Side-chain changes in a nanobody against an MBL fold metallo-hydrolase

The starting design is a nanobody with this sequence: QVQLVESGGGSVQPGESLRLSCQASGRIFSTSLMAWYRQAPGKQRELVARIGITGSPYYGDSAWGRFTISRDNTRNTVYLQMTSLNVEDTAVYYCNGLPIGGSPTVGSADYWGRGTQVTVSS

It sits against an MBL fold metallo-hydrolase from Bacteroidota: MVHSLKNDSIGNFRVIETPGHSAGHISLFRERDGVLIIGDAATNMNLLTTVPGLGLPPKIFTSDQQQNIRSLQKLAGLNPSMICFGHGPVMRNTDRKFEQFAAKCVSWFNS

Predicted structure:
Amino acid sequence: MVHSLKNDSIGNFRVIETPGHSAGHISLFRERDGVLIIGDAATNMNLLTTVPGLGLPPKIFTSDQQQNIRSLQKLAGLNPSMICFGHGPVMRNTDRKFEQFAAKCVSWFNS
Amino acid sequence: QVQLVESGGGSVQPGESLRLSCQASGRIFSTSLMAWYRQAPGKQRELVARIGITGSPYYGDSAWGRFTISRDNTRNTVYLQMTSLNVEDTAVYYCNGLPIGGSPTVGSADYWGRGTQVTVSS
């Protein structure tokens, strides 16, 4: 399915560079319907309790937290309709929960 | 602070079109997620459409196929083009912004316009 992610679209998905969790981290965004495959930039599950909910990956697994938060802002600006996570359930973004989460992360980091 | 001023509402007959405009005062418009909501008498406020900073839209079920949201960041304006209007579209339409980039505002709270009335009746 996915065989070249760097500089090309994968079918209808556009590669978005989202460094922070790792230097080469990417996400995939399908413009037609707003589906975002976020990768490891955020989770939709507390990795300790398994309770669903948006969160940052644990800091010990993220090489540059400031950069990751900037990547989350970039992704929020795309107005995704549905977000697929590596950890936790798929989220329909009908209530702007992702955008609000990204804004809170920015506010938290700058405080 | 930020003010949102809606315009373009009015009374129309079923099947007609209207174009709503929302003008923002302030610099945070270009880094805000913008949206149109509506509230009919006796009903809860519902999302009509929202649009990301780069122009990617999302449409609520009531708007799908009939309405188009767009934005012009150089004019600090968001638009809602409504076509094929019916009586169920009668509502007050509100412009909304959510800051998601740049410097955060206090509380990172939504900001809202006062609304513009759309009435569809024969």

Numbering is sequential along each chain and follows no antibody scheme. The binder's CDR2 lies along target Gly77, Leu78 and Asn79, while its CDR3 reaches the neighboring helices and forms a salt bridge with target Arg96. All structures and outcomes here are computed, and none is confirmed by experiment. Each candidate makes changes to the reference, the best binder so far.

1. What happens with N96F and I100P in CDR3? Predicted affinity is lower. In the reference, binder Asn96 hydrogen-bonds to target Arg96, and binder Ile100 rests against target Ala76 and Glu99 while its backbone bonds to Gln73. Phenylalanine lacks the polar group and proline constrains the backbone, so either could be responsible. The candidate cannot be placed reliably.

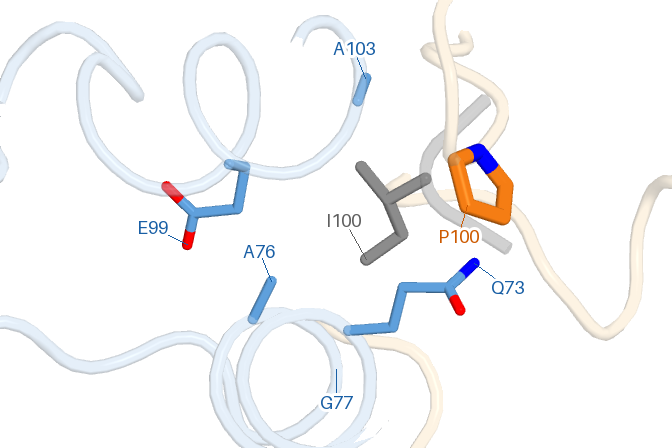
I100P near target Gln73, Ala76 and Glu99, with the old side chain gray, the new one orange and the target blue. In every panel, a dashed line is a polar contact in that particular model; the discussion ignores those that don't recur across predictions.

2. How do G52P and D110H fare? The pair is computed to be unfavorable. Binder Gly52 only grazes the target, but Asp110 supplies the salt bridge to target Arg96. Histidine has no negative charge to offer, a plausible cost, although the new arrangement is uncertain.

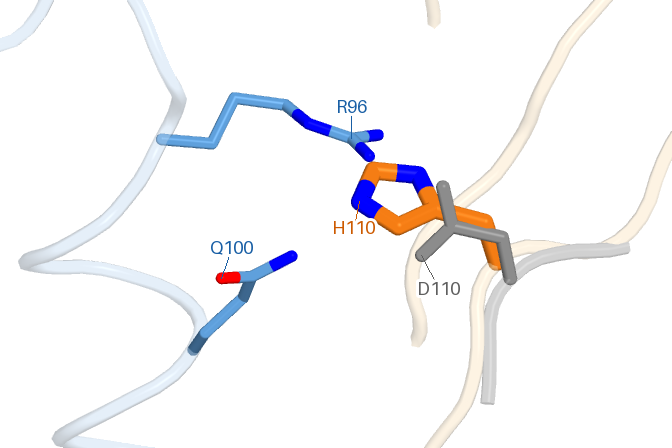
D110H beside target Arg96 and Gln100.

3. What about G52L with T54F? This candidate is inferior by the score. Both original residues lightly touch the target around Gly77. Larger side chains might crowd that stretch, but without a dependable structure the contacts do not settle it.

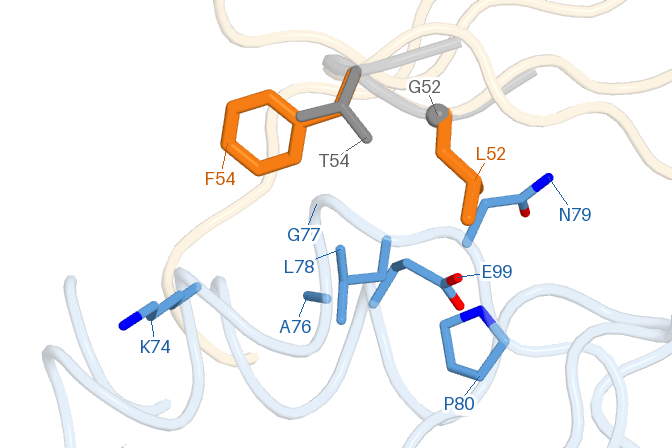
G52L and T54F near target Gly77, Leu78 and Asn79.

4. What do G101A and G102R do? Predicted affinity is about the same, and the reference stays. Binder Ala101 brushes target Gln73 as glycine does, and binder Arg102 finds no lasting partner in place of glycine's faint contacts. The added atoms apparently contribute little.

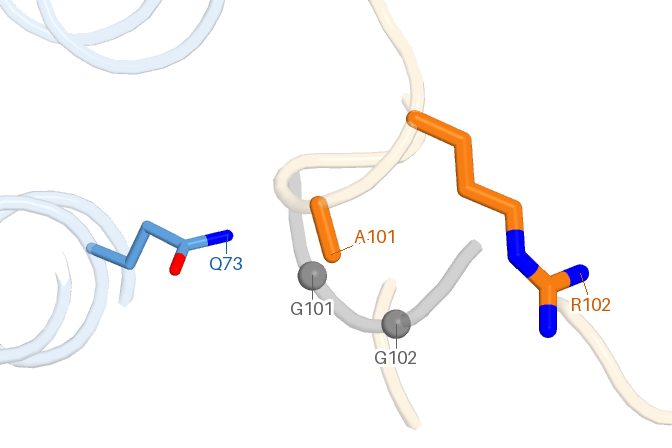
G101A and G102R beside target Gln73.

5. And G101K with D110Y? These changes are expected to reduce affinity. Binder Gly101 has little contact to lose, whereas replacing Asp110 again removes the charge facing target Arg96. That suggests the salt bridge matters, though the new contacts are unclear and lysine may share the blame.

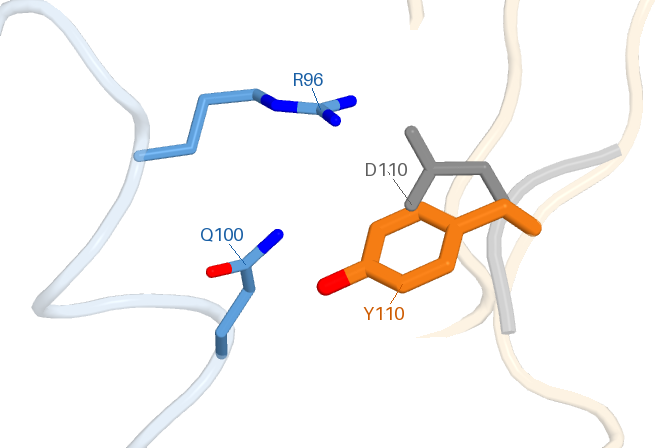
D110Y near target Arg96 and Gln100.

6. Where do Y58N and S108M lead? They are predicted to destabilize the complex. In the reference, binder Tyr58 lies against target Ser81 and Thr94, while binder Ser108 has no regular partner. Losing the ring's packing is one possible cause, but the candidate's position is unresolved.

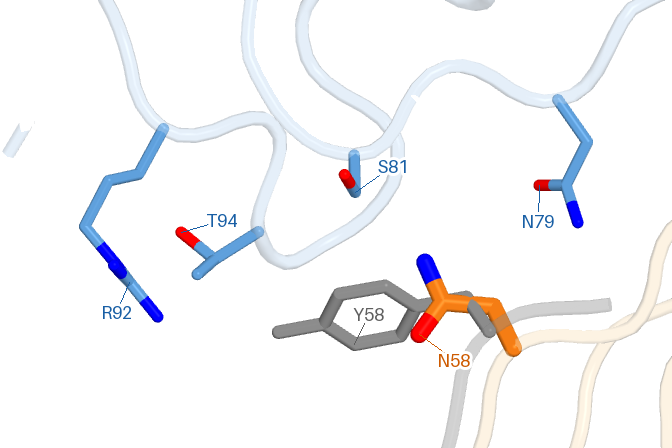
Y58N among target Asn79, Ser81 and Thr94.

7. How does S56V with I100S compare? It is inferior by the score. Binder Ser56 hydrogen-bonds to the backbone of target Leu78, which valine's side chain cannot do. Serine at binder position 100 also offers less surface to target Ala76 and Glu99. With no trustworthy placement, both explanations remain open.

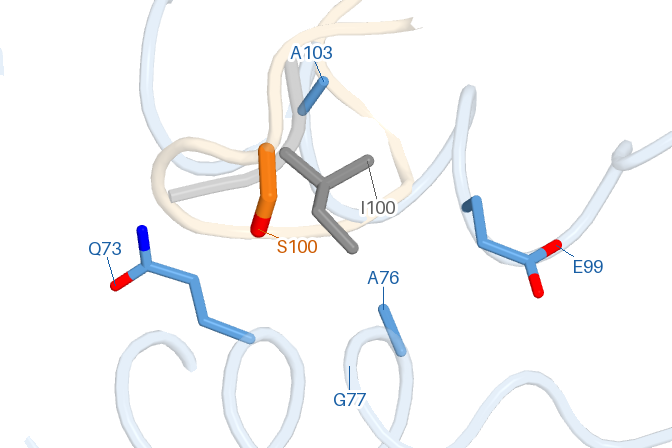
I100S near target Gln73, Ala76 and Glu99.

8. What follows from R50Y and S108Q? Predicted affinity is lower. Binder Arg50 hydrogen-bonds to target Asn79 and the backbones of Asn93 and Thr94, and lies against target Arg96. A rigid tyrosine probably cannot reproduce that reach, although the new geometry, including that of binder Gln108, is uncertain.

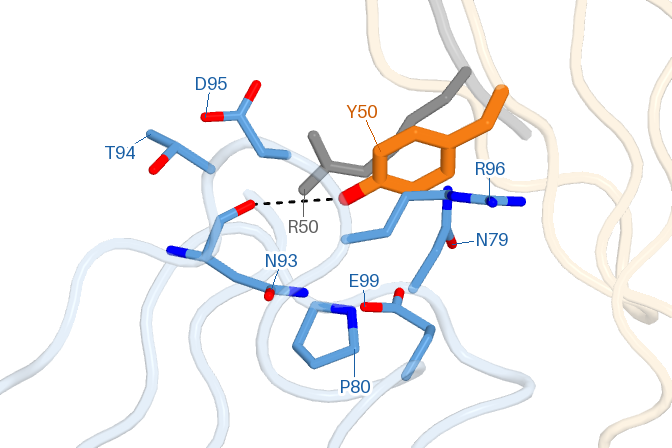
R50Y among target Asn79, Asn93, Thr94 and Arg96.

9. What comes of S56H and P104I? The pair is expected to enhance affinity and is carried forward as the new reference. Binder His56 keeps serine's backbone bond to target Asn79, exchanges the bond to Leu78 for one to the Glu31 backbone, and settles against Phe29 and Gly34. Binder Ile104 gives up proline's contacts with target Val106 and Ser107 without steady replacements. The polar histidine ring looks the likelier contributor, but neither change is tested alone.

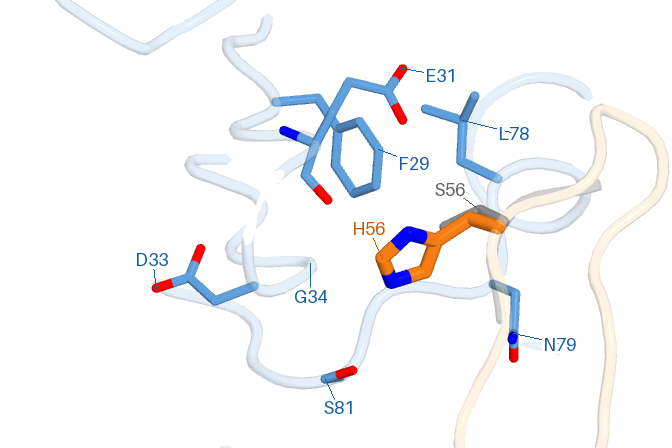
S56H among target Phe29, Glu31, Gly34 and Asn79.

10. How does this reference respond to R50S and P57S? Predicted affinity is much lower. Binder Pro57 merely skims target Asn79, whereas binder Arg50 spans from Asn79 to the target backbone at Asn93 and Thr94. No clear binding arrangement emerges, and serine is probably too short to cover that distance.

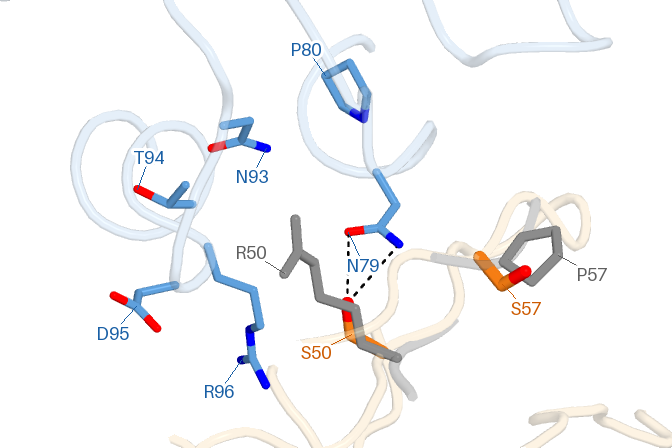
R50S and P57S near target Asn79, Asn93 and Thr94.

11. What if I100P comes with G107A? The combination is computed to be unfavorable. Binder Gly107 has no steady contact, while Ile100 still meets target Gln73, Ala76 and Glu99. As in the first candidate, proline may distort CDR3, though the structure is too uncertain to show it.

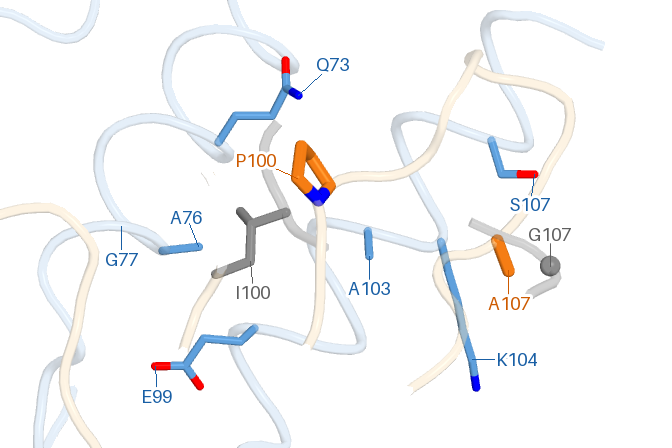
I100P and G107A near target Gln73, Ala76, Glu99 and Ala103.

12. What is the effect of I53Y and I100N? They are predicted to stabilize the complex, and both enter the reference. Binder Tyr53 retains isoleucine's packing and backbone bond with target Gly77, adds packing against Lys74 and Leu78, and bonds to the Lys74 backbone. Binder Asn100 lies against target Gln73 and Gly77, giving up isoleucine's contacts with Ala76 and Glu99 and its backbone bond. Elsewhere, binder Thr54 gains target Leu78, and binder His56 gains target Asp33 and Ser81. Binder Arg50 loses its bonds to target Asn93 and Thr94, and binder Leu33 leaves target Arg96. The interface seems to shift toward a closer fit around binder positions 53 to 56.

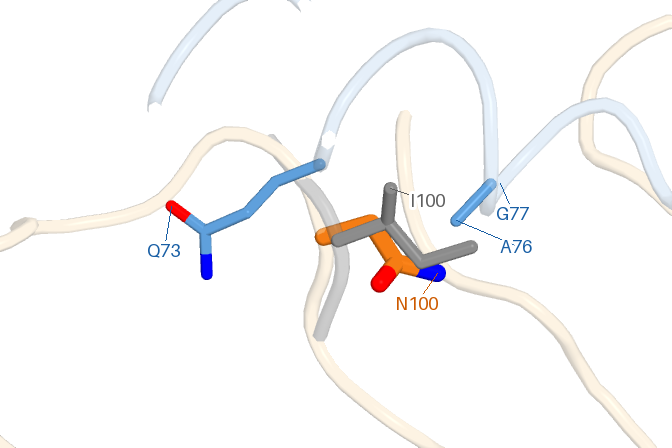
I100N beside target Gln73, Ala76 and Gly77.

13. How do Y53N and I104K turn out? The candidate is far inferior by the score. In the current reference, binder Ile104 nestles against target Gln66, Ile69, Arg70 and Phe109, with a backbone bond to Asn110. Lysine would bring positive charge near Arg70, while asparagine removes the broad ring of binder Tyr53. Either could hurt, and the new contacts cannot be assigned.

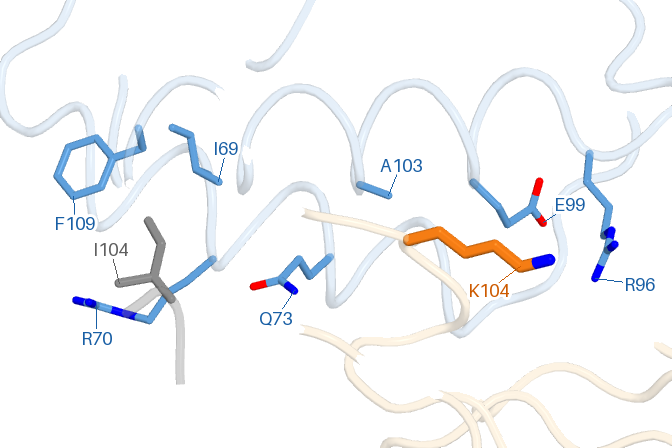
I104K near target Ile69, Arg70 and Phe109.

14. What about T54H with I104S? These are expected to reduce affinity sharply. Binder Thr54 fits against target Arg14, Glu31 and Leu78 and hydrogen-bonds to Glu31. Histidine may be too bulky there, and serine would surrender much of binder Ile104's nonpolar surface. The candidate has no convincing placement to check this against.

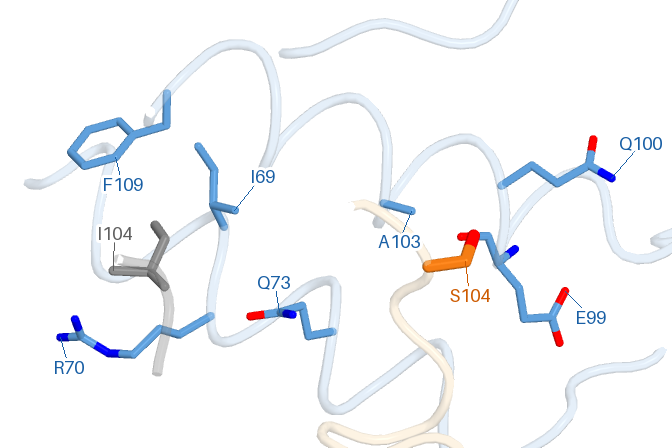
I104S near target Ile69, Arg70 and Phe109.

15. What do T54R and G101E bring? They are computed to be strongly unfavorable. Arginine would put a long, positive side chain in threonine's place beside target Arg14. Glutamate replaces a glycine that just brushes target Arg70, Gln73 and Lys74. Crowding or repulsion may outweigh any new charge pairing, but the resulting geometry is unknown.

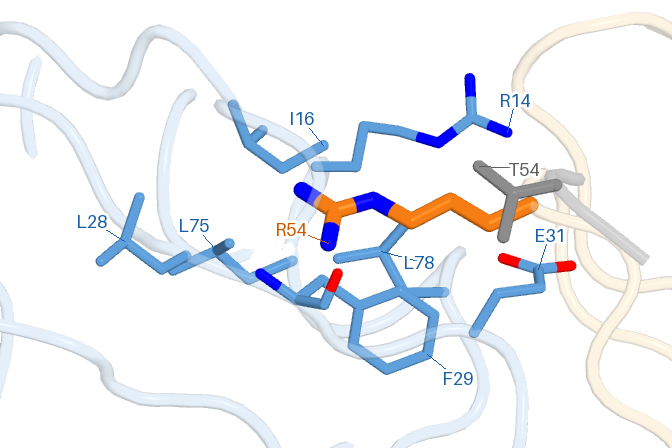
T54R among target Arg14, Glu31 and Leu78.

16. What happens with Y58T and G107A? Predicted affinity is higher, and the pair joins the reference. Binder Tyr58 by now only grazes target Asn79, whereas threonine hydrogen-bonds to it, and binder Arg50 loses its own bond there. Binder Ala107 meets target Val106, where glycine has no steady contact. Both new contacts may help, and the ring probably has less to lose than in the sixth candidate.

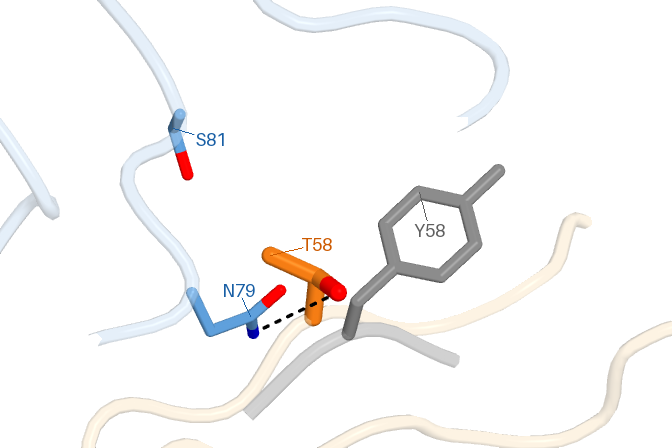
Y58T beside target Asn79 and Ser81.

The best design carries I53Y, S56H, Y58T, I100N, P104I and G107A. Its predicted affinity is far higher than the starting design's, and its interface is modelled with confidence.

Its sequence is: QVQLVESGGGSVQPGESLRLSCQASGRIFSTSLMAWYRQAPGKQRELVARIGYTGHPTYGDSAWGRFTISRDNTRNTVYLQMTSLNVEDTAVYYCNGLPNGGSITVASADYWGRGTQVTVSS

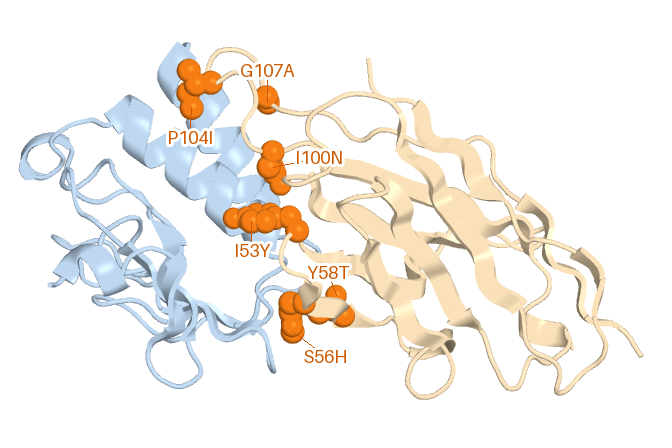
The final complex, with the target pale blue, the binder pale orange and the changed side chains as orange spheres.

What, then, does this target want? The predictions favor a CDR2 that combines packing with hydrogen bonds. That means tyrosine at binder position 53 against target Lys74 and Gly77, compact threonine at 54 toward target Glu31, histidine at 56 beside target Phe29, and threonine at 58 toward target Asn79. They also favor keeping the long binder Arg50, despite its like charge near target Arg96, and binder Asp110 to pair with that target arginine.

Elsewhere in CDR3, the favored design places asparagine at 100 against target Gln73, nonpolar isoleucine at 104 against target Gln66 and Arg70, and alanine at 107 against target Val106. The predictions argue against proline at binder position 100, bulk at 54, replacing Gly52, polar residues at 104 and losing the charge at 110. Because the changes all come in pairs, each single-position preference remains an inference.